# Nanobody design against a Planctomycetota acylphosphatase

An arginine sits at the start of a helix, just past a glycine-rich loop, in the target, an acylphosphatase from Planctomycetota. The site also includes a tryptophan-bearing helix near the C-terminus. The binder is a nanobody (VHH) of 117 residues. Every structure and binding outcome described here comes from computational prediction, not measurement.

Target sequence: MSETHPQSECQRVVVFYAGTVQGVGFRATTKRIAKNHAVTGWVRNEDDGRVQLQTQGNTQAVDGFLGEIASTLAHRIETMTKQAAPVQQDESDFSIQRKLWMQKWSN

Starting nanobody: QVQLQESGGGLVQAGGSLRLSCAASGSISSFLSLGWYRQAPGKQRELVAVIFGGRPHYADSVKGRFTISRDNAKNTVYLQMDSLRPEDTAVYYCNAERRDEYGEDYWGQGTQVTVSS

Predicted structure:
Amino acid sequence: MSETHPQSECQRVVVFYAGTVQGVGFRATTKRIAKNHAVTGWVRNEDDGRVQLQTQGNTQAVDGFLGEIASTLAHRIETMTKQAAPVQQDESDFSIQRKLWMQKWSN
Amino acid sequence: QVQLQESGGGLVQAGGSLRLSCAASGSISSFLSLGWYRQAPGKQRELVAVIFGGRPHYADSVKGRFTISRDNAKNTVYLQMDSLRPEDTAVYYCNAERRDEYGEDYWGQGTQVTVSS
Repeated sequence: MSETHPQSECQRVVVFYAGTVQGVGFRATTKRIAKNHAVTGWVRNEDDGRVQLQTQGNTQAVDGFLGEIASTLAHRIETMTKQAAPVQQDESDFSIQRKLWMQKWSN
Repeated sequence: QVQLQESGGGLVQAGGSLRLSCAASGSISSFLSLGWYRQAPGKQRELVAVIFGGRPHYADSVKGRFTISRDNAKNTVYLQMDSLRPEDTAVYYCNAERRDEYGEDYWGQGTQVTVSS
């Protein structure tokens, strides 16, 4: 009832990282960092060599999560882009996602 | 950390063949997937062929012309490319993904394939 402030509402972001970001433990490090923040989402390697992160939580949690990623992995990240996205219903954890073509050929 | 090194690229006339090799610095039997990607000038990198789930899989554009294989004893993945076309011109990259939950991807530096008409 008293927690209707806009600052506490859930937001979702889509982030792309470019640089030396695959083959260096980027996704595993991101998942470990996520445990320190009240966020859900996933992180995935892209075929173009980038890493995509999608994550949601309140603004403080998301900003803190992204800040810790940036500070921990600064030496790997050459560019980063961030874009707002609609909040996902029923997302309850933070996971590492498999590449899309693996889903296509898993059956 | 696993190192991947491609070789076997070069210049070839259309209709010709090349065999690419990707030597790994460690055992390849433990990986979830082993594959080849390519990137032509001005285009995004695309999957060409992959061994995943114990089976080879191919992009539609190369089916019947390309064959992926591996030799676990030599820690090497191969791409046999037959009936080459000018549109196969690209840098070819080897890729491996580990089986564990952290699923790190490893990339080679690439080898140039140029197919002249």

Numbering is sequential along each chain and follows no antibody scheme. At the start, the nanobody's CDR3 lies against that arginine, R27, and the neighbouring G23–G25 loop, while CDR2 and part of the framework cover the target's W101 and W105. All mutations are in the nanobody, and each design is compared with the parent sequence, the best one so far.

## 1. G103Y

G103Y, in CDR3, is predicted to be harmless but no improvement, so the parent sequence stays. Tyrosine keeps the backbone hydrogen bond that glycine makes to target R27 and adds packing against target I96. There is room for a ring here, with no evident reward.

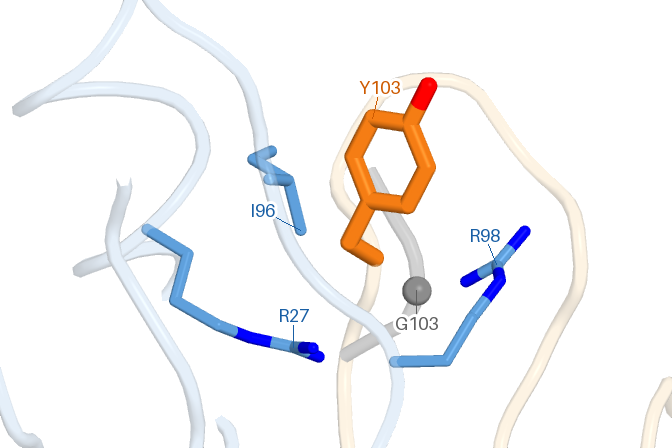
G103Y near target R27, I96 and R98, with the old side chain in gray, the new one in orange and target residues in blue. These views use one predicted model apiece and draw its polar contacts as dashes; the description keeps to bonds found in a majority of the models.

## 2. Y102W

With Y102W in CDR3, predicted affinity holds level, and the mutation is not kept. Both aromatic side chains rest on A28 in the target's helix, and the larger ring finds no additional partner.

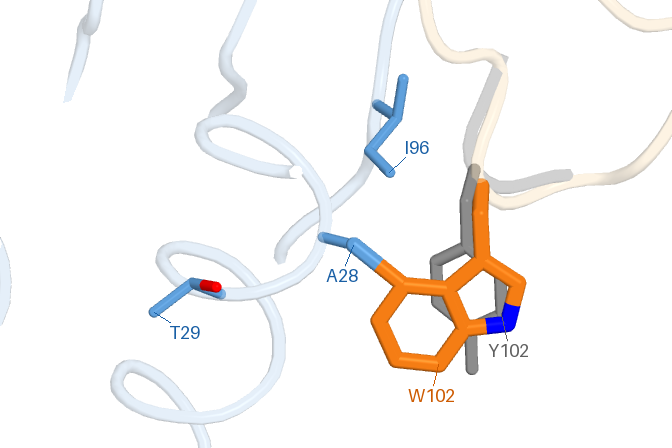
Y102W with target A28, T29 and I96.

## 3. E101D and Y106F

The predicted effect of E101D and Y106F, both in CDR3, is neutral, and neither is retained. Nanobody E101 only grazes target K31 and I96, and the shorter aspartate has no lasting contact. Position 106 brushes target G23 with or without its hydroxyl. Both seem peripheral in this pose.

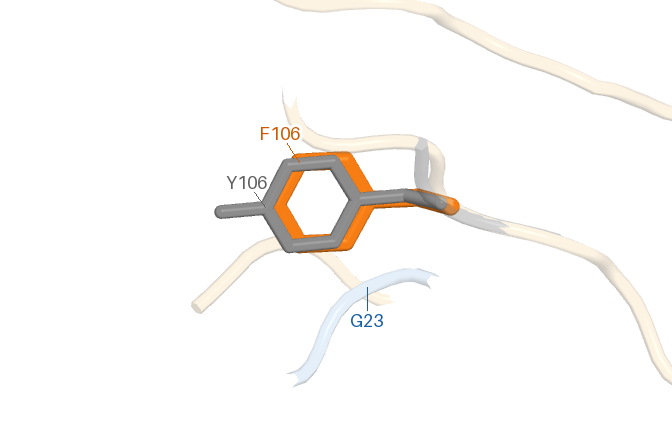
Y106F beside target G23.

## 4. R98H and G103Y

Combining R98H and G103Y in CDR3 is predicted to be helpful, and this design becomes the parent sequence. The nanobody's arginine has no stable contact, whereas H98 makes a backbone hydrogen bond to the target's R98. Y103 preserves the backbone bond to target R27.

The wider interface shifts too. Framework Q44 now packs against target D48, and framework R45 hydrogen-bonds to target Q22 and the D47 backbone. Nanobody Y102 leaves target A28, D105 loses its backbone bond to target G23, and W107 lets go of target Q22. Since G103Y alone is neutral, the gain probably needs H98, either by itself or together with the tyrosine.

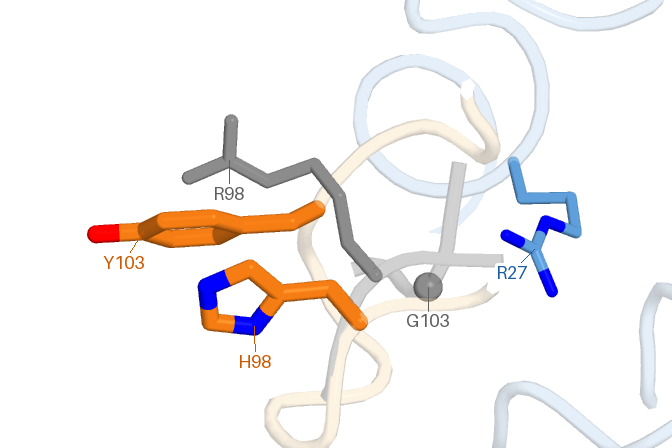
G103Y and R98H with target R27.

## 5. R55D and Y103R

R55D in CDR2 and Y103R in CDR3 leave predicted affinity about the same and are not carried forward. Nanobody R55 skims target W105 and N107, while aspartate makes no persistent contact. R103 loses the backbone bond to target R27 and only brushes it, which suggests that this bond is dispensable.

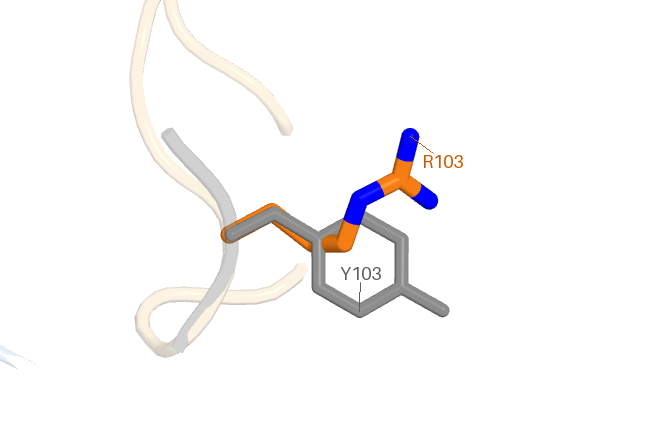
Y103R, with no target residue close enough to be drawn.

## 6. F52R

F52R, in CDR2, is predicted to be very harmful and is discarded. Phenylalanine packs against target W101, M102, W105 and S106, a largely nonpolar patch. The arginine design has no reliable pose, so its contacts cannot be read. A plausible cause is that a flexible, charged side chain replaces a ring well suited to tryptophan and methionine.

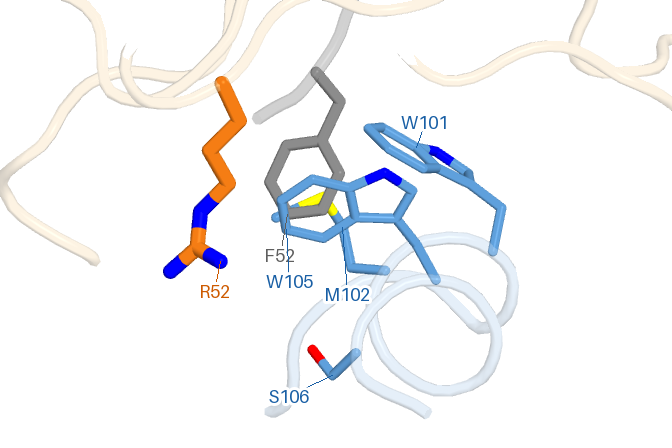
F52R with target W101, M102, W105 and S106.

## 7. L32Y

Predicted affinity falls with L32Y in CDR1, so leucine stays. Both residues pack against target R98 and M102. The contacts do not explain the loss, though the larger, rigid ring may fit less comfortably.

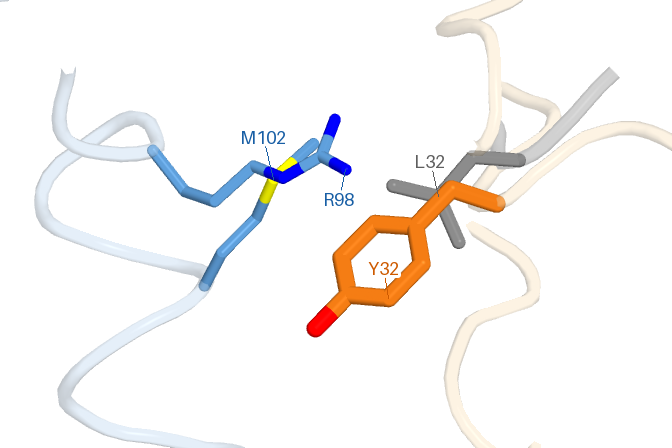
L32Y against target R98 and M102.

## 8. Y102T

Y102T in CDR3 makes little predicted difference, and the parent sequence is unchanged. In the parent, Y102 hydrogen-bonds to target K31 and packs against K31 and I96. Threonine only grazes target A28 and I96, so the tyrosine's contacts appear to be worth little overall.

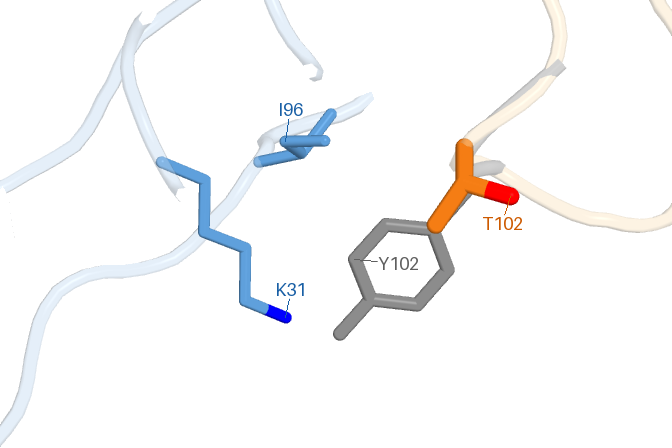
Y102T near target K31 and I96.

## 9. Y102I

For Y102I, at the same CDR3 position, the predicted effect is positive, and isoleucine enters the parent sequence. It gives up the tyrosine's hydrogen bond and packing for light contact with target A28 and I96, and nanobody D105 loses its salt bridge to target R27. The contacts do not account for the gain, since threonine touches the same residues without benefit. A branched, wholly nonpolar side chain may suit the loop better.

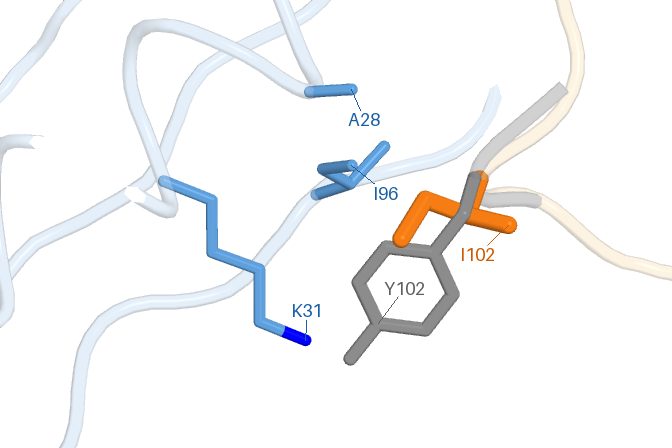
Y102I near target A28, K31 and I96.

## 10. L32V

L32V in CDR1 is predicted to be harmful and is dropped. Valine packs on target M102, as leucine does. Elsewhere, nanobody E97 gains a salt bridge to target R27, and the hydrogen bond to target Q22 passes from nanobody R45 to W107. With both tyrosine and valine faring worse, leucine's size and shape seem the best match of those tried.

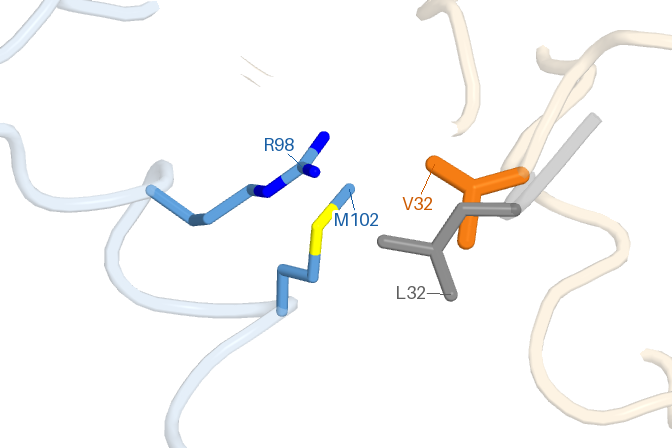
L32V against target R98 and M102.

## 11. E101Q and E104I

When E101Q and E104I are made together in CDR3, predicted affinity falls, and both glutamates stay. Nanobody E101 packs against target I96 and R98, but glutamine holds no contact. E104 lies on the target's glycine-rich loop, hydrogen-bonds to the backbone of G23, G25 and F26, and forms a salt bridge with R27. Isoleucine cannot make those polar interactions and merely brushes R27.

Nanobody E97, H98 and R99 also lose their bonds to target R98. A new hydrogen bond from nanobody N95 to target K99 and packing of Y103 on target I96 do not compensate. Losing the carboxylate at 104 is a likely cause, but the mutations are not tested separately.

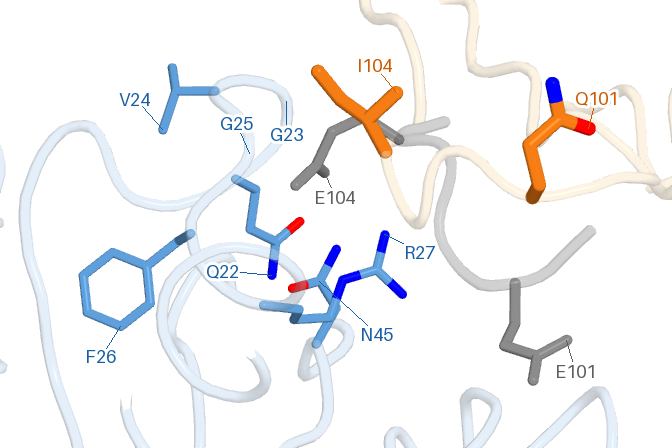
E104I and E101Q with target G23, V24, G25, F26 and R27.

## 12. E104D

Predicted affinity rises with E104D in CDR3, which joins the parent sequence. Aspartate keeps the glutamate's packing, its bonds to the target backbone and its salt bridge to R27, and it adds hydrogen bonds to the target's V24 backbone and N45. Backbone NH groups next to an arginine make a classic anion pocket, and the shorter side chain appears to seat its carboxylate there more precisely.

Nanobody E97 and E101 gain salt bridges to target R27 and K31, respectively. Nanobody Y37 loses its hydrogen bond to target K99, and Y103 its backbone bond to target R27.

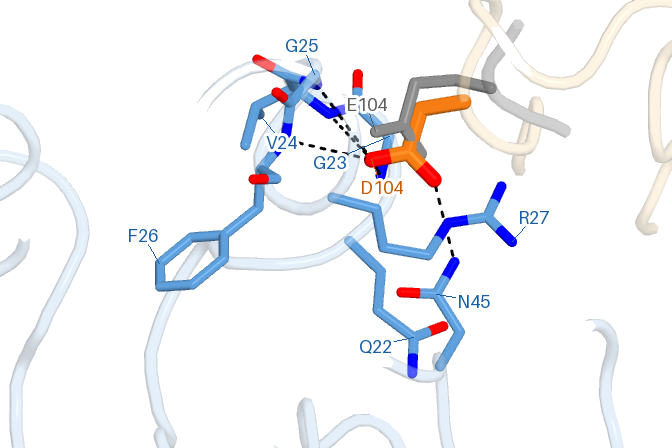
E104D with the target's G23–F26 segment, R27 and N45.

## 13. H98W

The predicted effect of H98W in CDR3 is strongly negative, so histidine remains. Tryptophan keeps the backbone bond to target R98, and nanobody D105 even gains a hydrogen bond to target N45. These contacts leave the drop unexplained. The bulky indole may disturb the shape of CDR3.

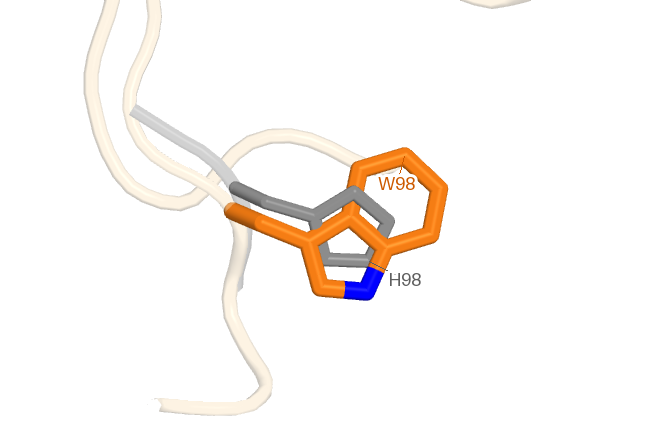
H98W, with no target residue near enough to be drawn.

## 14. L34M and N95S

Together, L34M in CDR1 and N95S in CDR3 are predicted to be helpful, and both pass into the parent sequence. Neither leucine nor methionine at 34 has a stable target contact, and serine loses the asparagine's faint touch on target K99. Nanobody D105 gains a hydrogen bond to target N45, while E97 loses its salt bridge to target R27. The benefit may be indirect, through the nanobody's own packing, and cannot be assigned to either mutation.

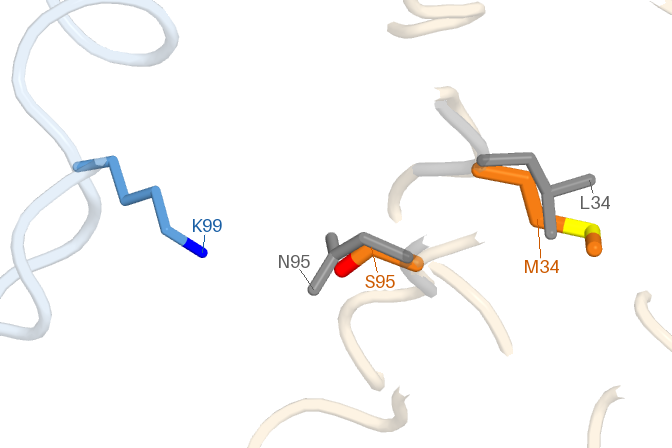
N95S and L34M with target K99.

## 15. R55A and E101G

With R55A in CDR2 and E101G in CDR3, predicted affinity falls sharply, and neither is kept. Position 55 has no lasting contact before or after. Nanobody E101 forms a salt bridge with target K31 and packs on I96, whereas glycine only grazes target I96 and R98. Losing these contacts and loosening the loop could explain the result, although a contribution from R55A cannot be excluded.

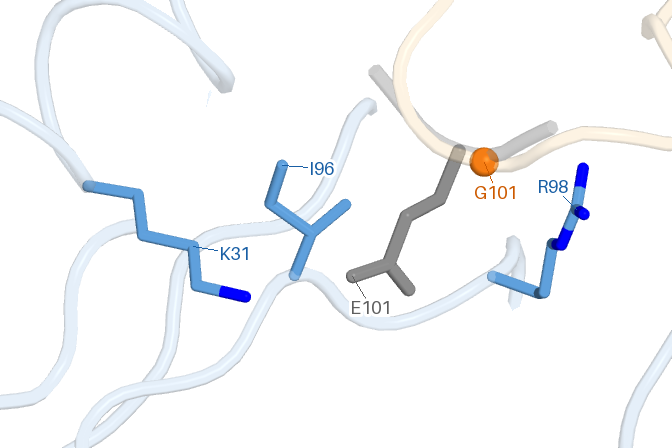
E101G near target K31, I96 and R98.

## 16. D105Q

D105Q in CDR3 is predicted to be very harmful, and the parent sequence stands. Aspartate forms salt bridges with target R27 and K99 and hydrogen-bonds to target N45. Neutral glutamine keeps only the N45 bond, and framework R45 loses its bonds to target Q22 and the D47 backbone. A negative charge seems important between these basic residues.

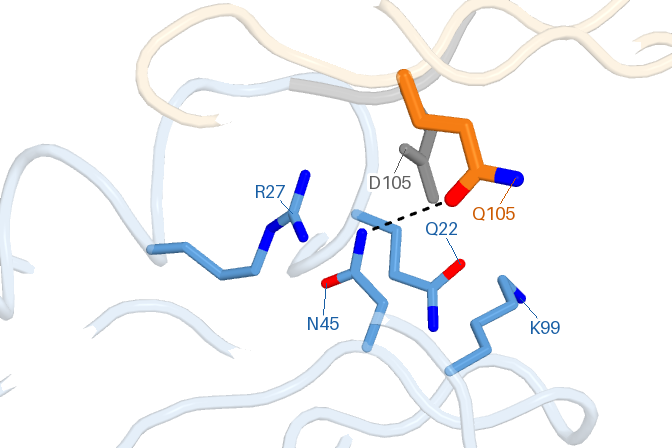
D105Q with target Q22, R27, N45 and K99.

## 17. E97K and D104Y

E97K and D104Y, both in CDR3, have a large negative predicted effect and are discarded. In the parent, nanobody E97 lightly touches target R98, K99, W101 and M102, and D104 fills the anion pocket. The new design yields no trustworthy pose. Lysine may be repelled by the basic surface, and tyrosine is probably too large for the pocket and lacks the charge, but their shares cannot be separated.

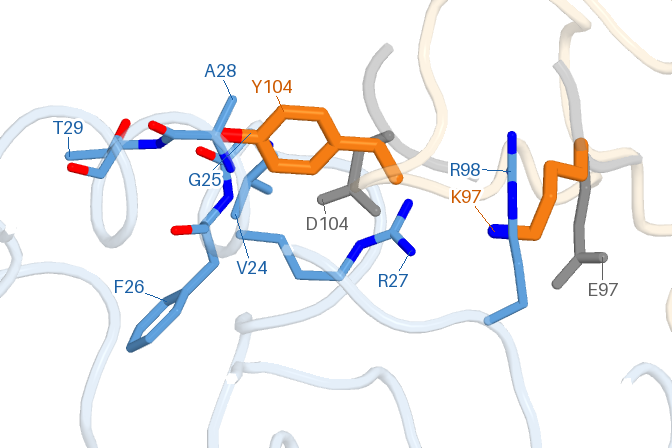
D104Y and E97K laid onto the earlier design's pose, with target V24, G25, F26, R27 and R98.

## 18. D105F

Predicted affinity falls steeply with D105F in CDR3, so aspartate is retained. Phenylalanine cannot reproduce the salt bridges to target R27 and K99 or the hydrogen bond to target N45, and the design's placement on the target is uncertain. As with glutamine, loss of the charge is a likely reason.

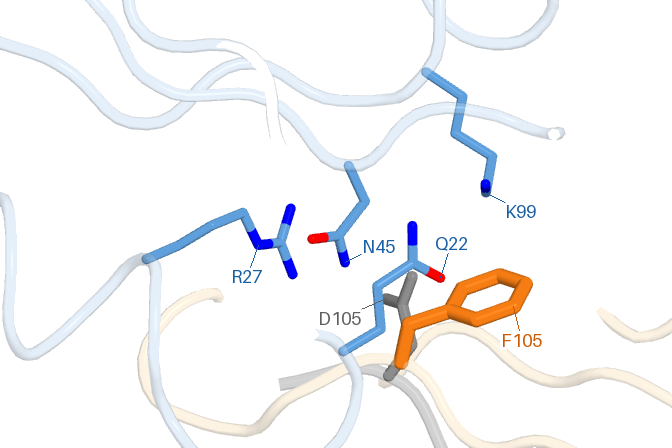
D105F with target Q22, R27, N45 and K99.

## 19. D104E

D104E, which restores the original CDR3 glutamate, is predicted to be harmful and is not kept. Glutamate still packs on and bonds to target G23 and G25 and pairs with R27, but it loses the hydrogen bonds to V24, F26 and N45. Nanobody D105 also loses hold of target R27 and N45. This agrees with design 12 and suggests that the extra methylene upsets both acids.

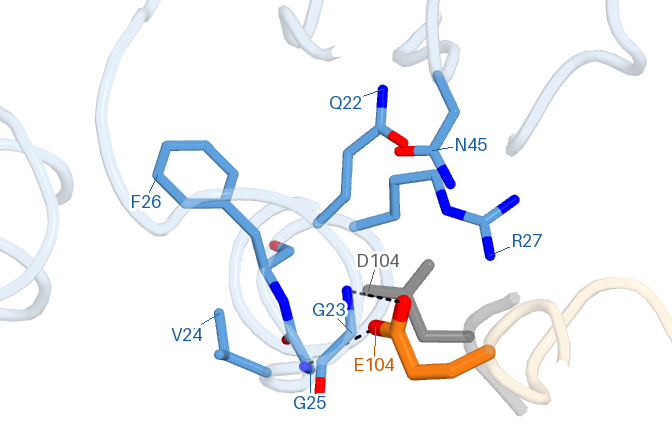
D104E with the target's G23–F26 segment, R27 and N45.

## What the target wants from a binder

The best design is number 14, which carries L34M, N95S, R98H, Y102I, G103Y and E104D. Its predicted binding is far better than that of the starting nanobody, and its interface is modelled with confidence.

Final nanobody: QVQLQESGGGLVQAGGSLRLSCAASGSISSFLSMGWYRQAPGKQRELVAVIFGGRPHYADSVKGRFTISRDNAKNTVYLQMDSLRPEDTAVYYCSAEHRDEIYDDYWGQGTQVTVSS

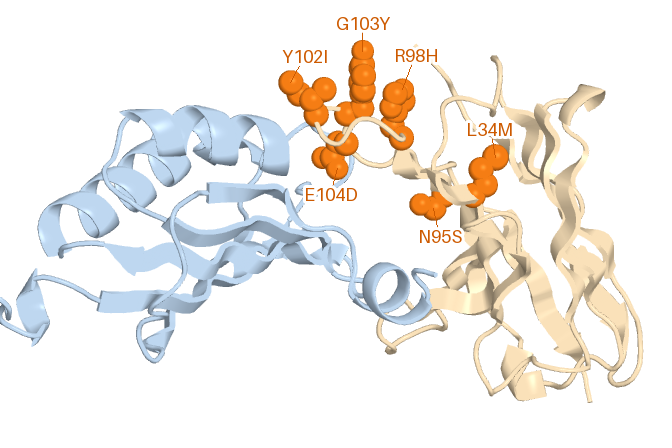
The whole final complex, with the target in pale blue, the nanobody in pale orange and the side chains that differ from the start as orange spheres.

The predictions favor acidic CDR3 residues against the target's basic face. Nanobody D104 suits the pocket formed by the target's G23–F26 backbone, R27 and N45 better than glutamate does. D105 links target R27 and K99, and E101 pairs with target K31, though its value is not tested in isolation.

On the target's W101, M102 and W105, the predictions favor nonpolar packing, with phenylalanine at nanobody position 52 and leucine at 32. Nanobody L47, V50 and H57 also cover this helix, while Y37, Q44 and R45 engage the target's D47–D48 loop, but none of these is varied. Positions 102 and 103 tolerate several side chains, with isoleucine preferred at 102. Histidine at 98 and the M34/S95 pair are favored for reasons that may lie in the nanobody's own shape.

The predictions argue against removing the charge at 104 or 105, lengthening D104, placing arginine at 52 or tryptophan at 98, and replacing L32 with a larger or smaller residue.